Designing a minibinder against a nuclear transport factor 2 family protein

The target is a nuclear transport factor 2 family protein from Pseudomonadota, and the sequence shown may be a single domain of it.

Target sequence: MSMSRLPKGNSIIFIEVTKMTPGDIQEIKALNAKYNFSIDEGNAEAWAGCFTTDGAFNAAIEGETPKGTEQLKAFVPTGIATFGTMYHLTTNEIISVDGENASQKCYLQFFTKKDGAIDGFICVYDDWLKRENGAWKYSRRDVISKDRFSHLEV

The target's site comprises a loop from Ala59 to Pro66, a helical stretch from Glu70 to Phe83, and strand residues including Phe110, Phe121 and Ser145 to Arg148. The binder has 63 residues and approaches with two helices joined by a loop.

Starting binder: SDKIKELLKQLGKQFARAALLQMDLDANPGGLSKEERKEIEKELKEAKKKAKELIKKIKKEKQ

Backbone model:
């Protein structure tokens, strides 16, 4: 009965289609790019808009972190003052979608230039996402730093 | 409100300070002495404490 291979393939296809949609994956990747350019360009409104209304950006171990649109917007100018020129480059996305919720893990290459020094960081983003008003948003984005390298000369 | 804007600016500074300190801890496992790590951890705890106090002030100012 070669039908067992075809129905098995059909079962696999059905499971994959219901749990992962190409449109959702593309939308979340677009969100990542919007996030990266928004923060690098100092666009507090656009950057905070990547998060849900009560979303959180966690760049430190547990405790107080920017939460909600107001605190997220306030972070952007102080981030620039602290880090200087920033470049966020994300890759290696692993995205899981389950209805109106999603998760992502990806690498971040984070580069800064301040006072003639260039620093580079290898970080991991751990993300929880949900749809808000029809758009994918981060409900929580955690940054886990892995490695740092810097140059004294620019 | 101008007072809330100033408190948010101060809060953002503590968030950015905490982020930088955490990155130093996570990204320099072999480049920090035990004493250096302890000092950074102390500064990180201070930044988190100040952030918590600022959040309370903002909530009170909005009442």
């Amino acid at each position: 009965m070669s039908m067992s291979r075809l129905p098995k393939g059909n079962s696999i296809i059905f499971i994959e289609v219901t749990k992962m949609t190409p449109g959702d994956i593309q939308e979340i990747k677009a969100l990542n790019a919007k996030y990266n350019f928004s923060i690098d360009e100092g666009n507090a409104e656009a950057w905070a808009g990547c998060f849900t209304t009560d979303g959180a950006f966690n760049a430190a171990i547990e405790g107080e972190t920017p939460k909600g649109t107001e605190q997220l917007k306030a972070f952007v100018p102080t981030g620039i003052a602290t880090f200087g020129t920033m470049y966020h480059l994300t890759t290696n996305e692993i995205i899981s979608v389950d209805g109106e919720n999603a998760s992502q893990k990806c690498y971040l290459q984070f580069f800064t230039k301040k006072d003639g020094a260039i620093d580079g960081f290898i970080c991991v983003y751990d993300d929880w996402l949900k749809r808000e008003n029809g758009a994918w948003k981060y409900s929580r984005r955690d940054v886990i730093s892995k490695d740092r390298f810097s140059h004294l000369e620019v | 409100s101008d007072k809330i804007k100033e408190l948010l600016k101060q809060l953002g500074k503590q968030f950015a300070r905490a982020a930088l300190l955490q990155m130093d801890l996570d990204a320099n496992p072999g480049g920090l002495s035990k004493e250096e790590r302890k000092e950074i951890e102390k500064e990180l705890k201070e930044a988190k404490k100040k952030a918590k106090e600022l959040i309370k002030k903002i909530k009170k100012e909005k009442q």

All structures and binding outcomes here are computed, not measured. Each trial changes the parent sequence, meaning the best binder so far.

1. Q: Is lysine 62 to arginine tolerated without loss of predicted affinity?

A: Yes, predicted affinity is about the same. Either side chain, on the binder's second helix, forms a salt bridge with target Glu70, so the swap preserves the charge pairing. The parent sequence stays.

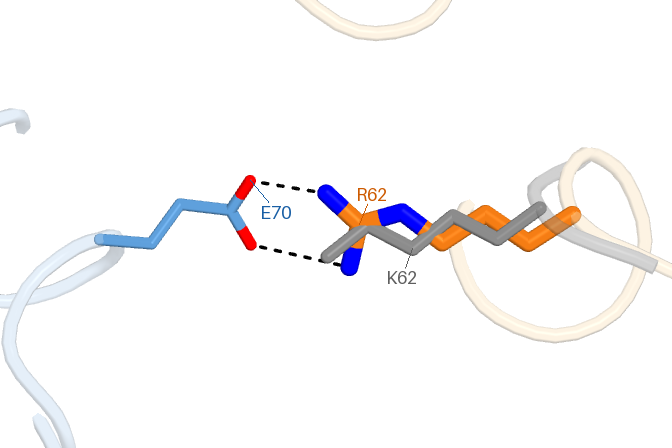
Lysine 62 to arginine beside target Glu70, with the old side chain gray, the new one orange and target residues blue. Here and below, any dashes link polar atoms that lie close in one sampled model; the text follows the consensus of the predictions, so the two can differ.

2. Q: Could phenylalanine 15 to leucine boost the binder's affinity for the target?

A: No, it is predicted to reduce binding. On the binder's first helix, Phe15 rests against target Glu64, Thr65, Pro66, Gln71 and Phe75. The leucine variant cannot be placed confidently, so its contacts are unknown, though the flat ring may be missed. The change is dropped.

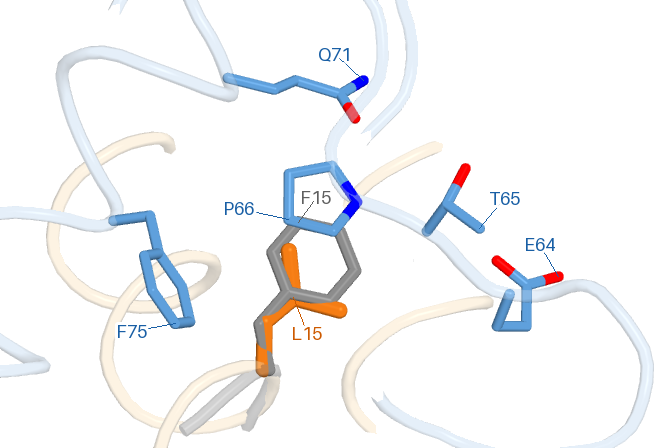
Phenylalanine 15 to leucine, with target Glu64, Thr65, Pro66, Gln71 and Phe75.

3. Q: What does glutamine 22 to arginine do to binding?

A: It strengthens predicted binding. Gln22, in the binder's first helix, lies against target Ala60 and Ile61 and hydrogen bonds to the latter's backbone. Arginine keeps only the Ala60 contact, so local contacts do not explain the gain. Its positive charge may suit a target loop that carries Glu62 and Glu64. Arg22 joins the parent sequence.

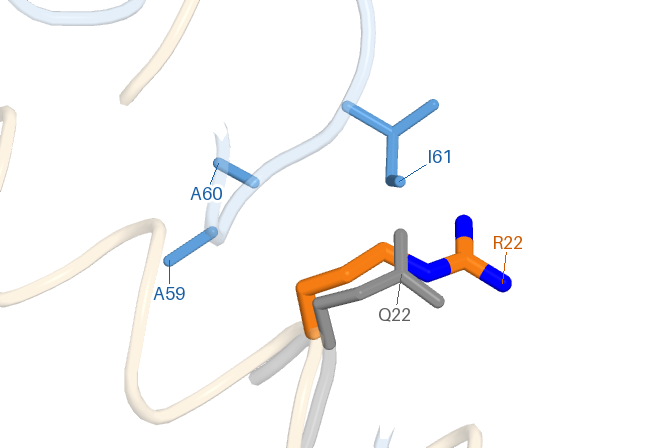
Glutamine 22 to arginine, with target Ala59, Ala60 and Ile61.

4. Q: If the parent sequence, now carrying Arg22, acquires phenylalanine 15 to leucine, which way would binding move?

A: Downward, the prediction says. Leucine still reaches target Thr65, Pro66 and Phe75 but loses Glu64 and Gln71. A branched side chain probably fits this space between loop and helix less well than a ring. Binder Phe15 stays.

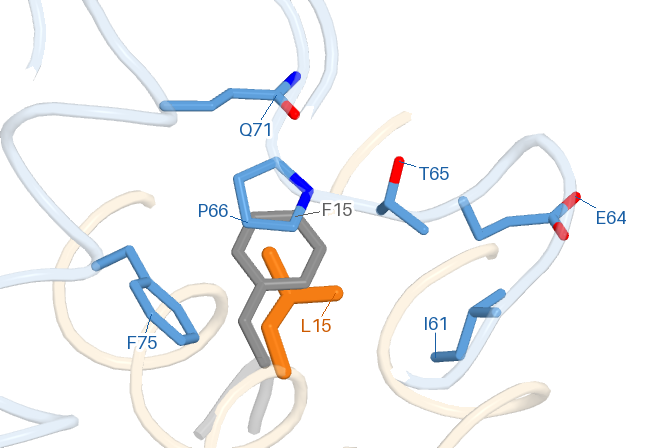
Phenylalanine 15 to leucine, with target Ile61, Glu64, Thr65, Pro66, Gln71 and Phe75.

5. Q: Is lysine 13 to arginine, together with alanine 27 to glycine, an upgrade?

A: No, more of a sidegrade in predicted binding. Both positions are in the binder's first helix. Arg13 leans on target Thr78 as lysine does. Gly27 gives up alanine's packing against target Phe121, Asp147 and Arg148 but makes a backbone-to-backbone hydrogen bond with Arg148, which may compensate. Neither change is kept.

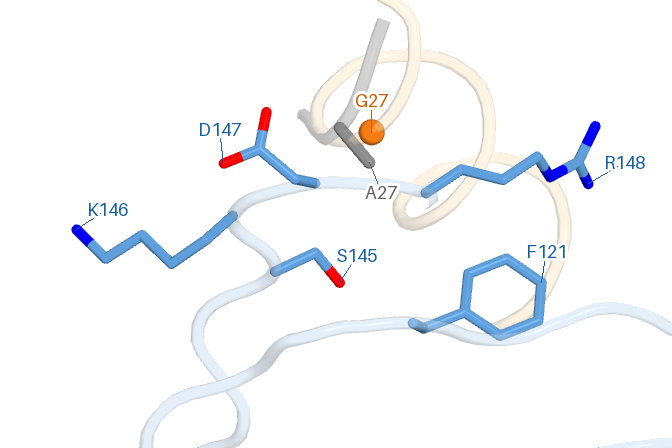
Alanine 27 to glycine, with target Phe121 and Ser145 through Arg148.

6. Q: Could leucine 11 to tryptophan, with alanine 51 to glycine, weaken the interaction?

A: Yes, it is predicted to. On the binder's first helix, Trp11 adds target Thr65 and Pro66 to leucine's contact with Gln71, while neighboring binder Phe15 shifts off target Glu64 and Gln71. On the second helix, Gly51 loses alanine's contact with target Glu64. Crowding by tryptophan or helix loosening by glycine could be responsible. Both are dropped.

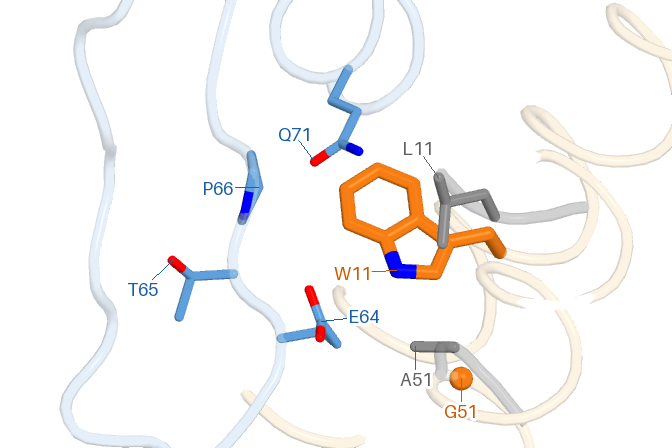
Leucine 11 to tryptophan and alanine 51 to glycine, with target Glu64, Thr65, Pro66 and Gln71.

7. Q: Is asparagine 28 to tyrosine tolerated without loss of affinity?

A: Yes, predicted affinity holds level. Asn28, in the binder's loop, sits against target Arg148, which tyrosine only grazes. Binder Pro29 picks up contact with that arginine as binder Ala27 loses it, suggesting a rearrangement with no net benefit. The parent sequence stands.

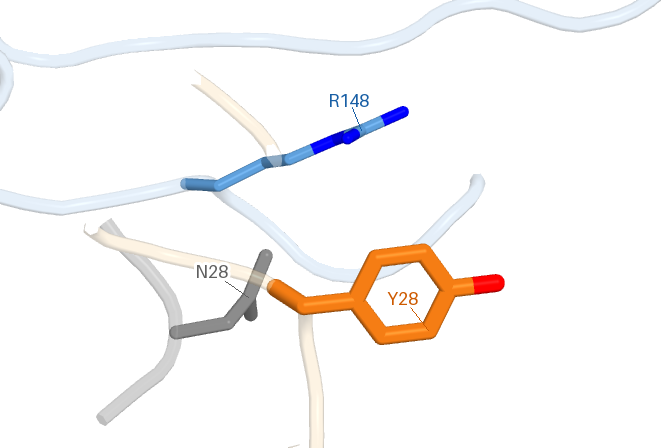
Asparagine 28 to tyrosine, with target Arg148.

8. Q: Could methionine 23 to tryptophan boost affinity?

A: No, binding is expected to fall. Met23, on the binder's first helix, nestles among target Phe83, Phe110 and Phe121. Tryptophan keeps these partners and adds target Ala59, Val143 and Ser145, while binder Ala27 loses target Phe121. Touching more need not mean fitting better: flexible methionine probably adapts to this aromatic cluster more easily than a bulky, rigid ring. Methionine stays.

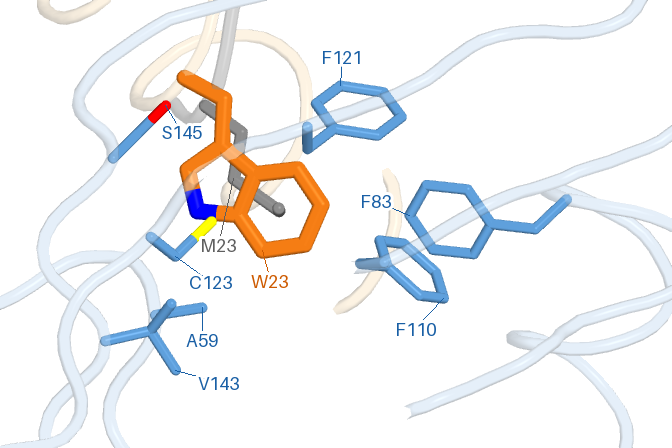
Methionine 23 to tryptophan, with target residues including Phe83, Phe110 and Phe121.

9. Q: What does leucine 8 to threonine do to binding?

A: It weakens predicted binding greatly. Leu8, early in the binder's first helix, covers target Glu70 and Ala74, whereas threonine merely brushes Ala74. Shorter, more polar and less suited to helices, threonine probably leaves this end of the interface poorly packed. The change is discarded.

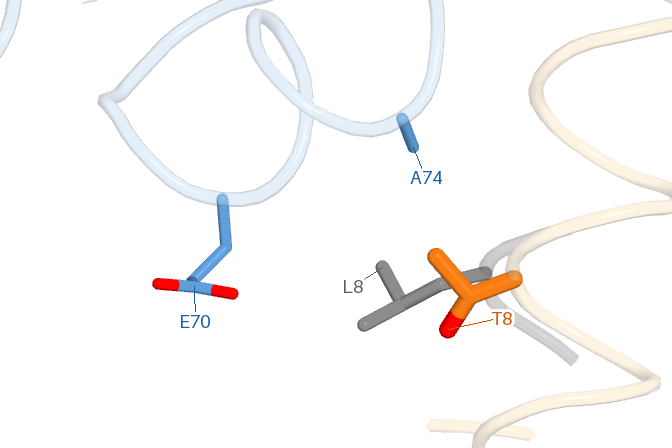
Leucine 8 to threonine, with target Glu70 and Ala74.

10. Q: If the parent sequence acquires alanine 27 to phenylalanine, which way would binding move?

A: Probably nowhere; the prediction stays flat. The ring keeps alanine's contacts with target Phe121, Asp147 and Arg148 and adds Ser145. However, binder Asp24 loses its salt bridge to target Arg148, which may offset the added packing. Alanine is retained.

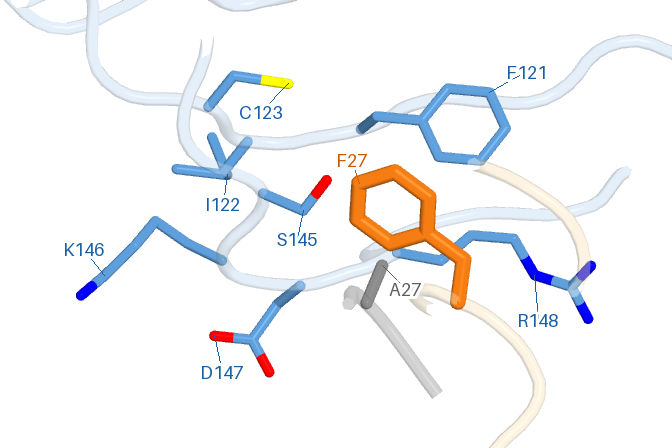
Alanine 27 to phenylalanine, with target residues including Phe121, Ser145, Asp147 and Arg148.

11. Q: Is arginine 22 to alanine, together with lysine 52 to glutamine, an upgrade?

A: No, a predicted downgrade. Binder Ala22 still touches target Ala60, and Gln52 on the binder's second helix still touches target Glu64, so these contacts explain little. Each change removes a positive charge near the acidic target loop, a plausible cause, although their shares cannot be separated. Neither is kept.

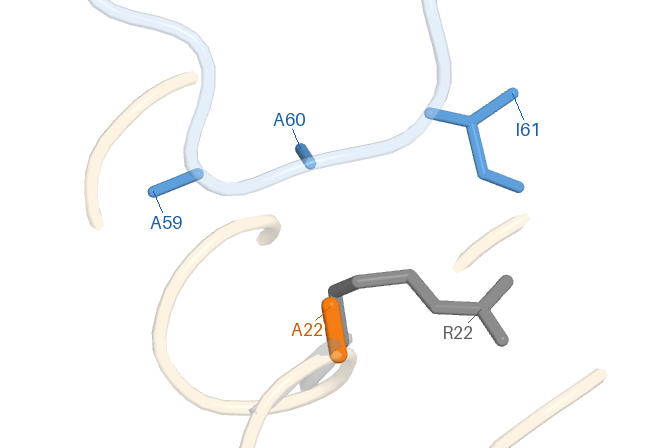
Arginine 22 to alanine, with target Ala59, Ala60 and Ile61.

12. Q: Could lysine 62 to asparagine weaken the interaction?

A: Unlikely; predicted binding stays similar. Asparagine gives up the salt bridge to target Glu70 and finds no lasting partner. Since lysine, arginine and asparagine all fare alike, this pairing at the binder's tail seems to contribute little. The parent sequence is unchanged.

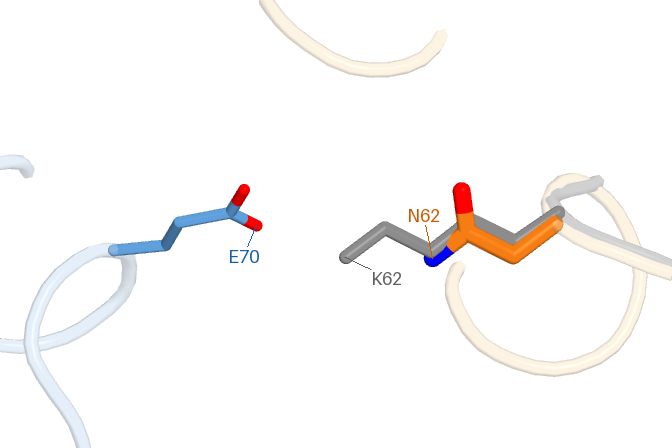
Lysine 62 to asparagine, with target Glu70.

13. Q: Is phenylalanine 15 to histidine tolerated without loss of affinity?

A: Yes, and predicted affinity even improves. Histidine loses target Gln71 but keeps Glu64, Thr65, Pro66 and Phe75, and adds a hydrogen bond to the Thr65 backbone. Unlike leucine, it preserves a flat ring, and its ring nitrogens may suit the loop's polar backbone. His15 enters the parent sequence.

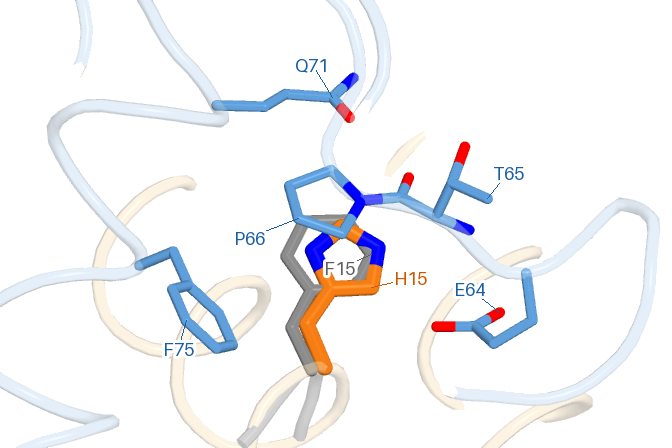
Phenylalanine 15 to histidine, with target Glu64, Thr65, Pro66, Gln71 and Phe75.

14. Q: Could asparagine 28 to aspartate, with proline 29 to asparagine, boost affinity?

A: No, predicted binding stays level. Neither binder loop position holds a steady target contact in the current parent sequence, and Asp28 gains none. Asn29 hydrogen bonds to target Asp147, but binder Ala27 loses its backbone bond to target Arg148, perhaps an even trade. The pair is set aside.

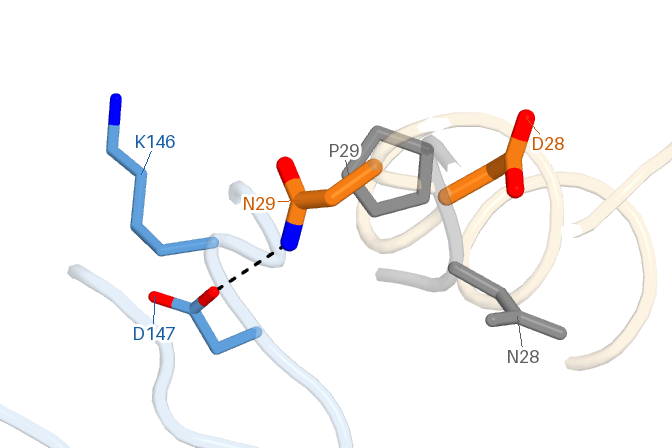
Asparagine 28 to aspartate and proline 29 to asparagine, with target Lys146 and Asp147.

15. Q: What does glycine 31 to asparagine, with lysine 50 to arginine, do to binding?

A: Nothing notable; computed binding holds steady. Position 31 in the binder's loop and position 50 in its second helix make no lasting target contact before or after, which probably explains the indifference. Neither change is carried forward.

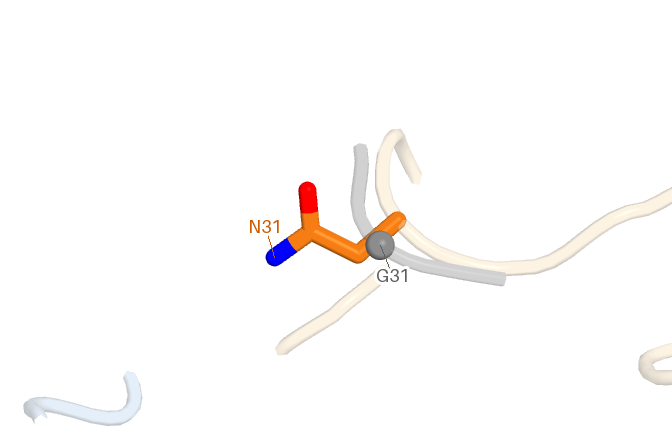
Glycine 31 to asparagine, with no target residue near enough to draw.

16. Q: If the parent sequence acquires lysine 48 to tyrosine and isoleucine 55 to asparagine, which way would binding move?

A: Upward, by prediction. Both lie on the binder's second helix. Lys48 rests on target Glu64, whereas tyrosine lies along target Ala60, Glu62 and Gly63 and hydrogen bonds to the Ala60 backbone. Ile55 only skims target Gln71, whereas asparagine hydrogen bonds to both Glu64 and Gln71. Each seems suited to this polar surface, but neither is tested alone. Both are kept.

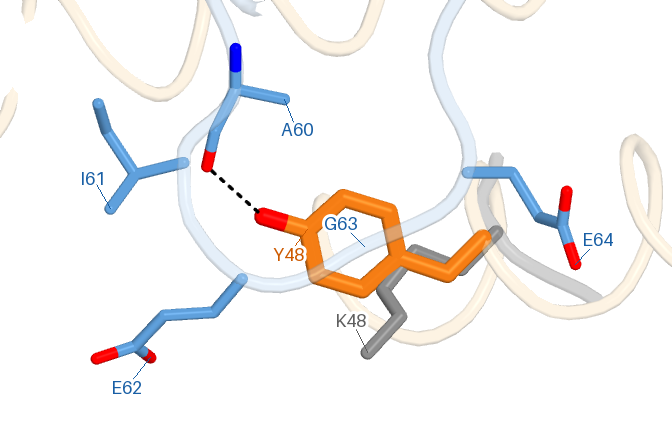
Lysine 48 to tyrosine, with target Ala60 through Glu64.

The best design carries His15, Arg22, Tyr48 and Asn55. Its modelled interface is confident, and it is predicted to bind far better than the start.

Final binder: SDKIKELLKQLGKQHARAALLRMDLDANPGGLSKEERKEIEKELKEAYKKAKELNKKIKKEKQ

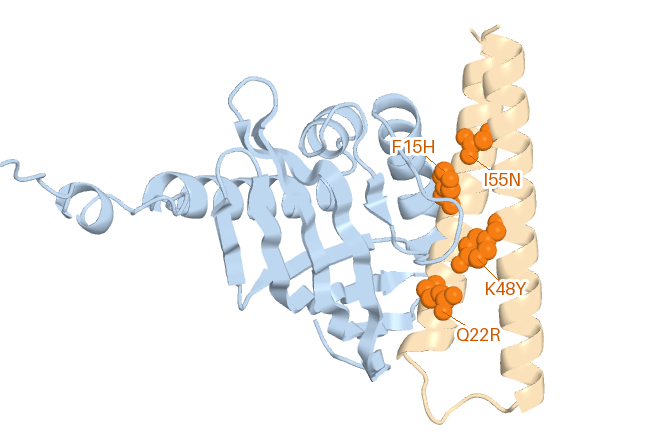
The final complex, with the target pale blue, the binder pale orange and side chains that differ from the start as orange spheres.

For this target, the predictions favor a first binder helix with leucine at 8 against the target helix near Glu70, and flexible methionine at 23 among target Phe83, Phe110 and Phe121. Position 15 prefers a ring beside target Pro66 and Phe75, with histidine the best tried, although its backbone hydrogen bond is absent from the final model. Position 22 favors arginine, which in that model forms a salt bridge with target Glu62. On the second helix, Tyr48 and Asn55 are favored as a pair, offering hydrogen bonds to the target's loop and Gln71.

The predictions argue against threonine at binder position 8 above all, and against leucine at 15 or tryptophan at 23. They also disfavor Trp11 combined with Gly51, and Ala22 combined with Gln52. The changes tried at binder positions 13, 27 to 29, 31, 50 and 62 make little predicted difference.